The target was glucokinase from Zymomonas mobilis, the enzyme that phosphorylates glucose.

Target sequence: MEIVAIDIGGTHARFSIAEVSNGRVLSLGEETTFKTAEHASLQLAWERFGEKLGRPLPRAAAIAWAGPVHGEVLKLTNNPWVLRPATLNEKLDIDTHVLINDFGAVAHAVAHMDSSYLDHICGPDEALPSDGVITILGPGTGLGVAHLLRTEGRYFVIETEGGHIDFAPLDRLEDKILARLRERFRRVSIERIISGPGLGNIYEALAAIEGVPFSLLDDIKLWQMALEGKDNLAEAALDRFCLSLGAIAGDLALAQGATSVVIGGGVGLRIASHLPESGFRQRFVSKGRFERVMSKIPVKLITYPQPGLLGAAAAYANKYSEVE

Starting nanobody (VHH): EVQLVESGGRLVRTGGSLRLSCAASGRRMTGYAMGWFRQAPGKEREVVAAIRWGGIQTWHADFVKGRFTISRDNAKNTVYLQMNSLKPEDTAVYYCAAGGSYETLPSEYDYWGQGTQVTVSS

A model of the two together, with the target as the first chain:
Amino acid sequence: MEIVAIDIGGTHARFSIAEVSNGRVLSLGEETTFKTAEHASLQLAWERFGEKLGRPLPRAAAIAWAGPVHGEVLKLTNNPWVLRPATLNEKLDIDTHVLINDFGAVAHAVAHMDSSYLDHICGPDEALPSDGVITILGPGTGLGVAHLLRTEGRYFVIETEGGHIDFAPLDRLEDKILARLRERFRRVSIERIISGPGLGNIYEALAAIEGVPFSLLDDIKLWQMALEGKDNLAEAALDRFCLSLGAIAGDLALAQGATSVVIGGGVGLRIASHLPESGFRQRFVSKGRFERVMSKIPVKLITYPQPGLLGAAAAYANKYSEVE
Amino acid sequence: EVQLVESGGRLVRTGGSLRLSCAASGRRMTGYAMGWFRQAPGKEREVVAAIRWGGIQTWHADFVKGRFTISRDNAKNTVYLQMNSLKPEDTAVYYCAAGGSYETLPSEYDYWGQGTQVTVSS
């Protein structure tokens, strides 16, 4: 059956026709991107999409939404659209929909993703196991954490707020980083470290501890400097980012009994070439007597561009398109 | 595993100059403080210089102040020790070390190189 897959962010919304059958996504059509500021509502962008295709749209929608999806009224920063889940079917003239958070969409996409889009980071260079728990984490504007249970030919996505657990320092410099960040945030979650803005937090802390002046940089410029190797302090911050990412990925895998780990998010893709050269692996496996167990867990990176549409379609297929 | 590999140690005359290099391999060490230590025969290992992760704040022992300069190039994953006005008492094995903190005690460093011999003749 055909559905409309939609990925709604703050400034952009992406639309595609997806074909779903037997709990699977069979295809995704060509993506149409709208600037949300140029359309007064989701309904108007929906109608515009139908006009561009020159056909009536399917009576089913799958929506990945870049914010909380629980509540009567859904709003995003920098997006003029207001969604009311209770009236969504009426406003779009559809029979069914799914509405999931954007990182939940990432987890659903992993369940349907071709293995060619899962690059090896460390551990055994094998396909993801067909059964077990996959720990999924993705640094971006924040830190998304989800778990994917695969069992008996089915899968279940467990969305979490795991990015908000405490940062645990593993050496004396990280003790000082934590102390510095407590002055700003009081309680320091791992998201304060492992996110797009997190690089800036580490950079500021390292500058302060070293006793040198620093300029407030926007995240884009800081990430560019760190990745291009143009500033010693920025590179140091990136190294600490990768160390902490490895540490927390390992902790989450232990806590959830994971058989594999998948890293996603826009930041994950940016650091792909740095992760193998960093202390990520050492921090991932260094769990005391469990080091051997951890060394057998494959860690993969999502290279699928913008998995939100795939994930939305997958969530719909999982809910409505199961085999009889 | 991290490996720190020192190079550049050799025989030089009193008053000469020498540059030591320490290349880190196996992974990046750019988020770490780095130090140079030395050990003469029959003596304890002592800190010569230390440098923080940004490469701006440095520390030098009084016995080398004005003569030795530590530096680092994070893009090359390398730390250096420029040694000028060398004296016979500078004769030692020089070790590179990396740690999670900017300290002067050997116990504060987690990773060590194998050392490079510097010999200063009269």

The site was largely helical, running from target R172, L173 and K176, across L206, I209 and E210, to E235, D239, L243 and E277. All three of the nanobody's complementarity-determining regions (CDRs) reached it. Residues are numbered sequentially along each chain, with no antibody numbering scheme. Every structure and outcome here was computed, not measured.

The first variant, R52->M/G55->T, altered CDR2. Binder R52 had hydrogen-bonded to the backbone of target I209 and E210 while lying near the like-charged K176, and binder G55 had bonded to E210 through its backbone. The pair was predicted to impair binding severely. No reliable pose emerged, so contacts could not show which replacement was responsible.

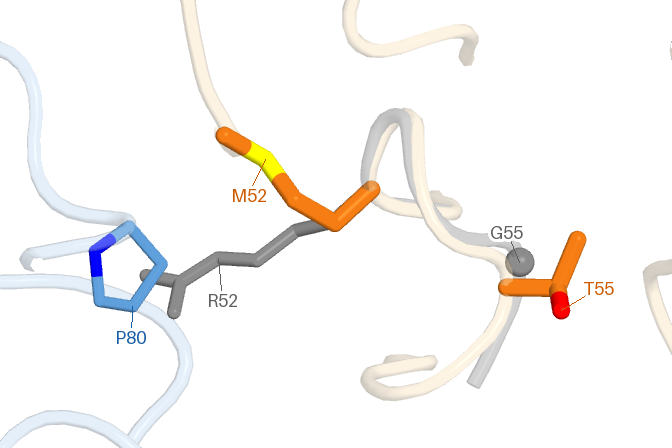
R52->M/G55->T near target P80, with the earlier binder overlaid on the new pose, old side chains in gray, new ones in orange and target residues in blue. These views use one predicted model apiece and draw its polar contacts as dashes; the discussion ignores those that don't recur across predictions.

R52->K/S101->W, also made from the start, replaced the same arginine along with a CDR3 serine that only grazed target R172, L173 and K176. Predicted binding improved greatly, and this became the current lead. Binder K52 kept the bond to I209 and still rested on E210, while W101 lay against R172, L173, K176 and I209. The broad indole probably covered surface that serine had left open, though neither replacement was tested alone.

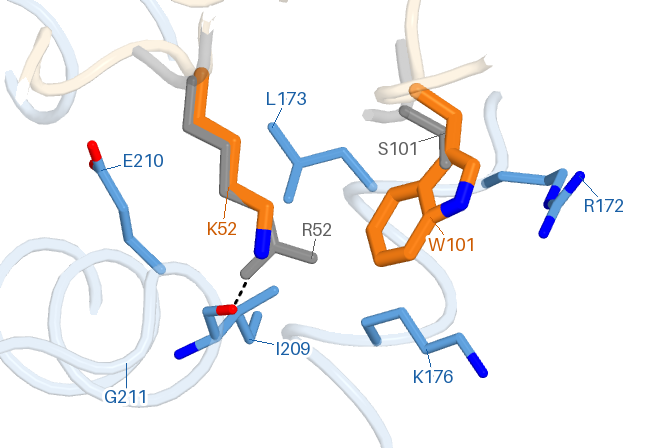
R52->K/S101->W among target R172, L173, K176, I209, E210 and G211.

In CDR3, E108->T replaced a glutamate that formed a salt bridge with target R172. This was predicted to impair binding sharply, and the nanobody could no longer be placed with confidence. A short, neutral threonine cannot supply that charge pair, which may have helped anchor the loop.

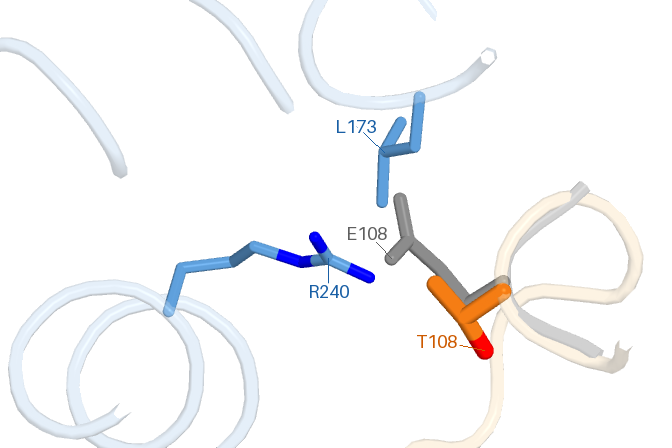
E108->T near target L173 and R240, with the earlier binder overlaid.

M29->Q/T30->N/G100->M spanned CDR1 and CDR3. Binder M29 had brushed target D239, T30 had hydrogen-bonded to E235 and D239, and G100 had shared a backbone-to-backbone bond with L173. Together the replacements greatly impaired predicted binding. The resulting pose was uncertain, and the loss could not be divided among the three.

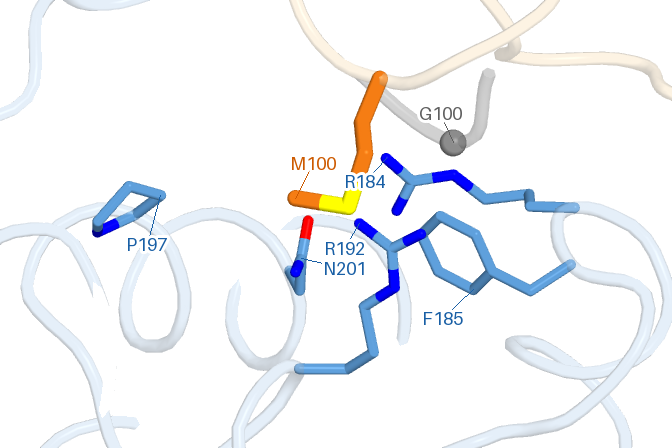
G100->M near target R184, F185, R192, P197 and N201, with the binders superimposed.

M29->I changed only that CDR1 methionine at the edge of target D239. A large impairment of binding was predicted, with no dependable pose. So faint a contact did not explain the result; perhaps methionine supported the loop's shape in a way that branched isoleucine could not.

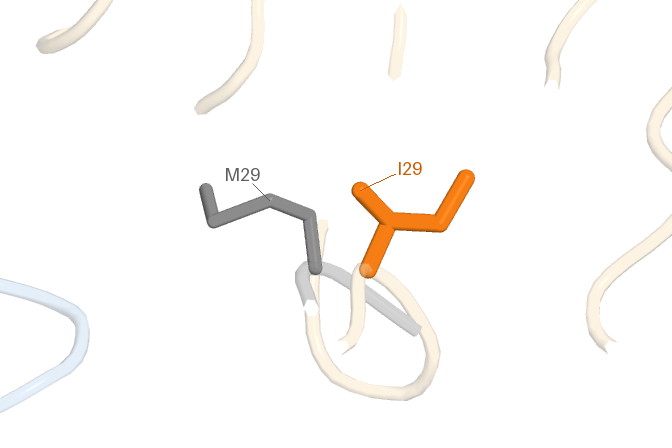
M29->I with the binders superimposed and no target residue close enough to draw.

Next came Q57->H/W101->E. In CDR2, Q57 had leaned on target E210 and bonded to it through the backbone, while W101 had covered R172, L173, K176 and I209. Predicted binding was essentially unchanged, and the current lead stayed. H57 preserved the glutamine's contacts. E101 gave up L173 and I209 but formed a salt bridge with K176, and binder T30 and Y32 lost contacts elsewhere. Charge pairing may have offset the lost hydrophobic packing.

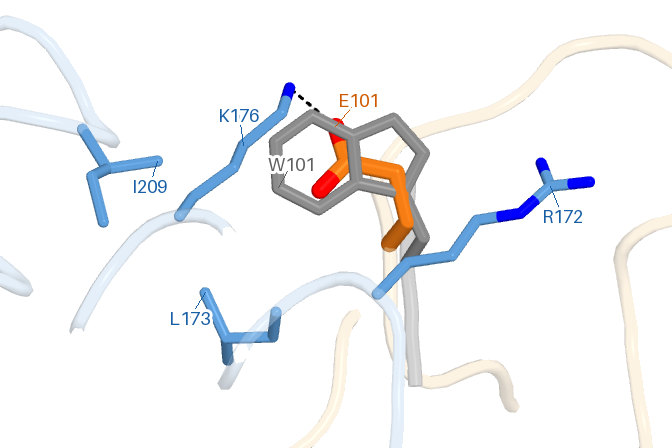
W101->E beside target R172, L173, K176 and I209.

T30->A/I56->H/Q57->K combined CDR1 and CDR2 replacements. Binder T30 had bonded to target E235 and D239, I56 had rested on V212, and the backbones of I56 and Q57 had bonded to E210. This variant was predicted to improve binding substantially and became the current lead. A30 lay against E235 without the former hydrogen bonds, H56 and K57 kept their predecessors' contacts, and framework A75 reached target G229, while binder G54 lost its bond to N232. The contacts did not readily explain the gain, although a lysine near acidic E210 might have helped electrostatically.

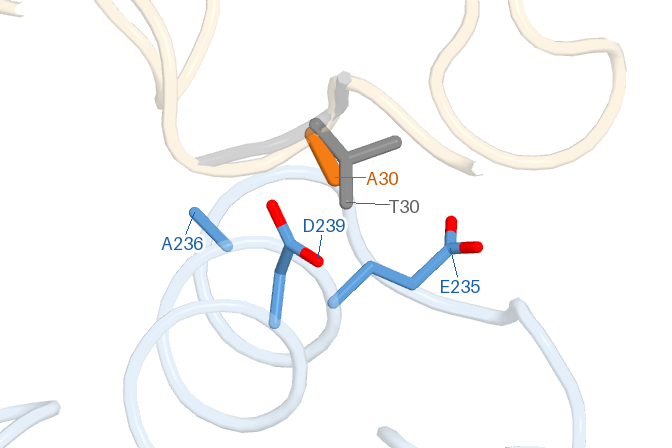
T30->A beside target E235, A236 and D239.

G100->N added a side chain to the CDR3 glycine whose backbone paired with that of target L173. Modelled binding was strongly impaired. N100 touched target D171 and bonded to the backbone of R172, but the L173 bond disappeared, as did binder Y32's contact with L243 and W53's bond to L206. Accommodating asparagine apparently shifted the wider interface, at a cost that new contacts elsewhere did not repay.

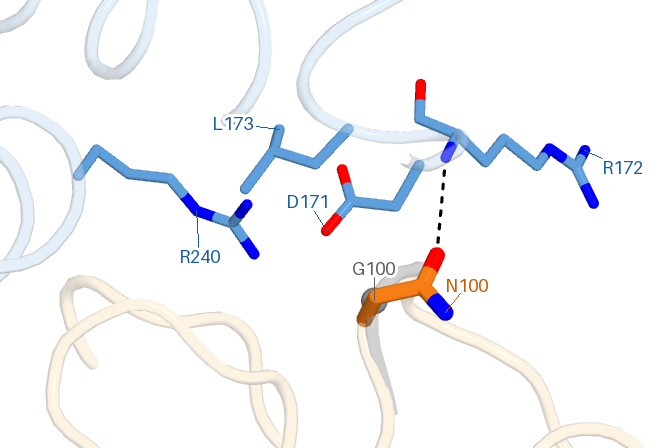
G100->N beside target D171, R172, L173 and R240.

In A30->T/W53->D, the outgoing alanine had touched target E235. The CDR2 tryptophan had nestled among L173, L206, I209, E210 and A236, hydrogen-bonding to L206 and E210. The combination was predicted to impair binding heavily and gave no trustworthy pose. Putting a small, charged aspartate into that mostly hydrophobic patch was the likelier cause, though it was not isolated.

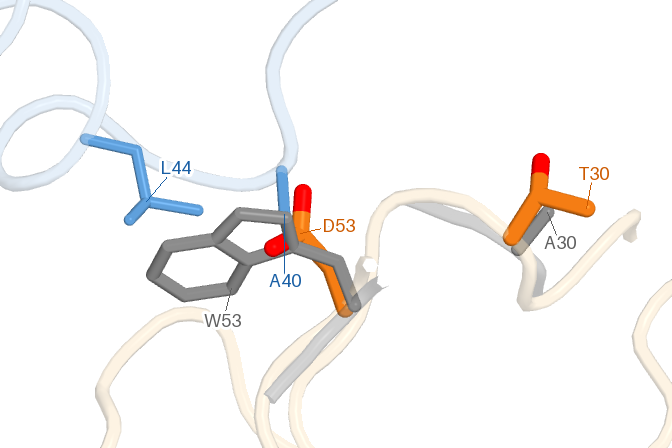
A30->T/W53->D near target A40 and L44, with the earlier binder overlaid.

Y32->D exchanged the CDR1 tyrosine that lay against target L243. The prediction was for greatly impaired binding. D32 sat close to target D239, while binder R28 lost its salt bridge to E277 and W53 lost its hold on L206. Repulsion between the aspartates probably compounded the loss of aromatic packing, despite a new bridge from binder R27 to D239.

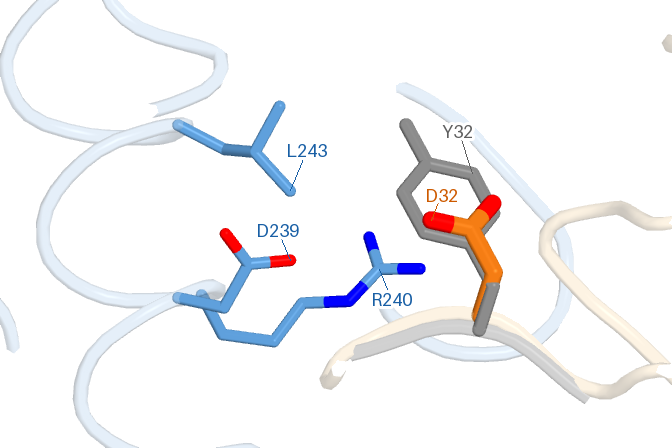
Y32->D beside target D239, R240 and L243.

A30->T/K52->Q replaced the alanine beside target E235 and the lysine that bonded to I209 and rested on E210. Here predicted binding was markedly impaired, and the nanobody's placement was doubtful. Like the earlier methionine, glutamine removed the positive charge at position 52, suggesting that this charge mattered, but both came with a second replacement.

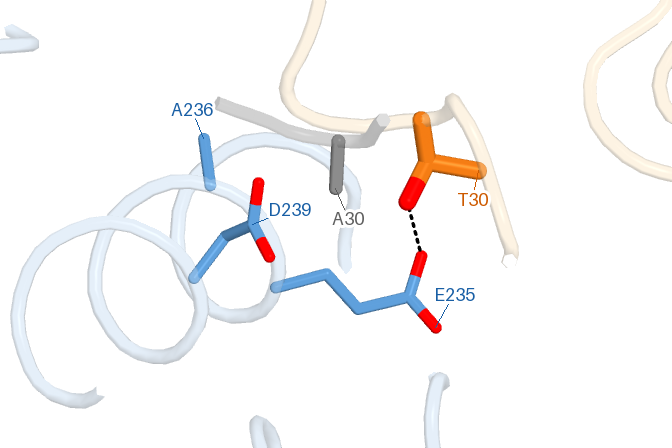
A30->T beside target E235, A236 and D239.

R28->Q/A30->T paired the same alanine replacement with one at binder R28, which had formed salt bridges to target E235 and E277 and touched H274. Severe impairment of binding was predicted, again without a reliable pose. Neutral glutamine could not reproduce those bridges. That seemed the likelier explanation, since earlier leads had accommodated T30.

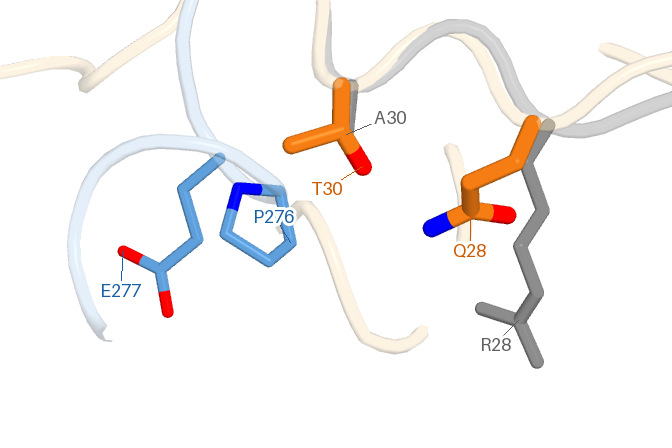
R28->Q/A30->T near target P276 and E277, with the binders superimposed.

G100->S revisited the glycine that bonded to the backbone of target L173. It was predicted to improve binding slightly and was carried into the current lead. Like asparagine, serine reached target D171 and bonded to the backbone of R172, but it also preserved the L173 bond. Its smaller size probably let it fit without displacing the loop.

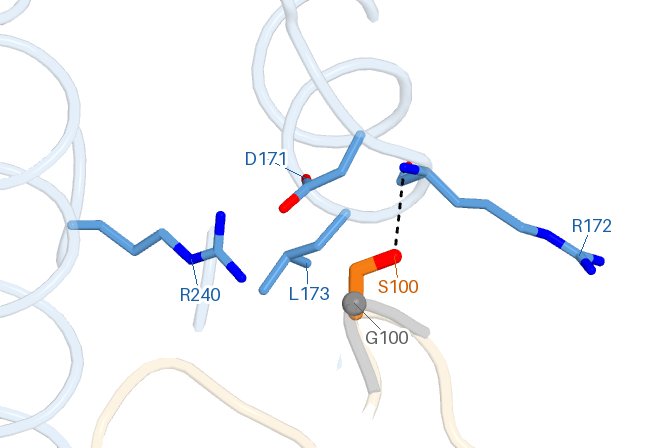
G100->S beside target D171, R172, L173 and R240.

G31->H changed a CDR1 glycine whose backbone hydrogen-bonded to target D239 and R240. This greatly impaired computed binding and left the pose unresolved. A backbone so close to the helix may have had no room for an imidazole ring, or may have needed glycine's flexibility.

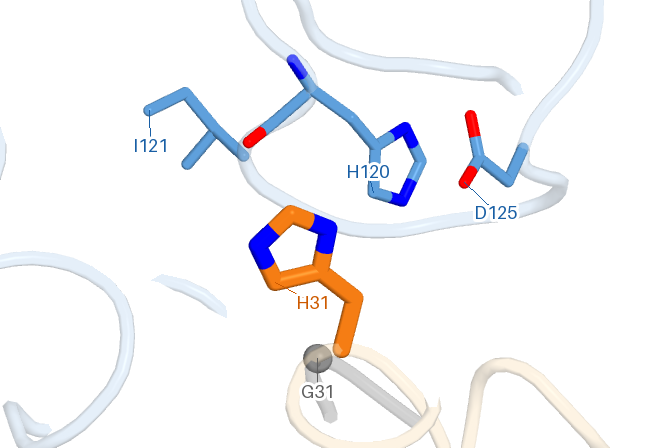
G31->H near target H120, I121 and D125, with the earlier binder overlaid.

The best design overall carried T30->A/R52->K/I56->H/Q57->K/G100->S/S101->W, a set predicted to improve binding greatly over the start.

Its sequence: EVQLVESGGRLVRTGGSLRLSCAASGRRMAGYAMGWFRQAPGKEREVVAAIKWGGHKTWHADFVKGRFTISRDNAKNTVYLQMNSLKPEDTAVYYCAAGSWYETLPSEYDYWGQGTQVTVSS

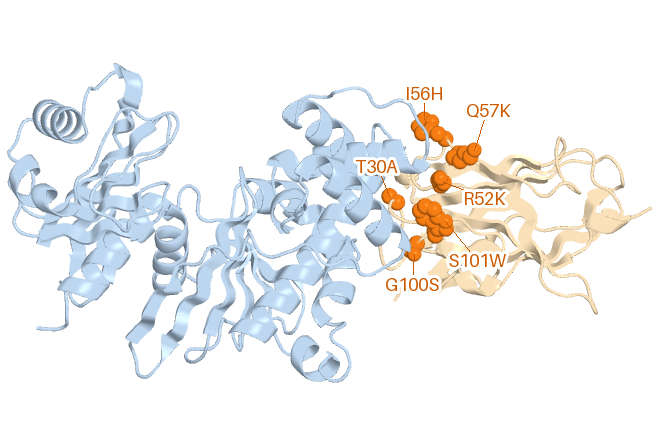
The whole final complex, with the target pale blue, the binder pale orange and side chains that differ from the start as orange spheres.

Against this target, the predictions favored a binder with aromatic packing flanked by complementary charges. Binder W53 occupied the hydrophobic patch around target L173, L206 and I209, W101 extended that coverage, and Y32 covered L243. Glutamate was tolerated at 101 alongside H57, probably because it paired with target K176. On the flanks, the predictions favored arginine at binder 28 facing E235 and E277, and glutamate at 108 facing R172. Lysine at 52 and the A30/H56/K57 combination were also favored, on evidence from grouped replacements only.

Where the binder's backbone met the target in CDR1 and CDR3, small residues fared best: glycine at 31, and serine or glycine at 100. The predictions argued against bulk at those positions, aspartate at 32 or 53, neutralizing 28, 52 or 108, and replacing M29, however little it touched the target.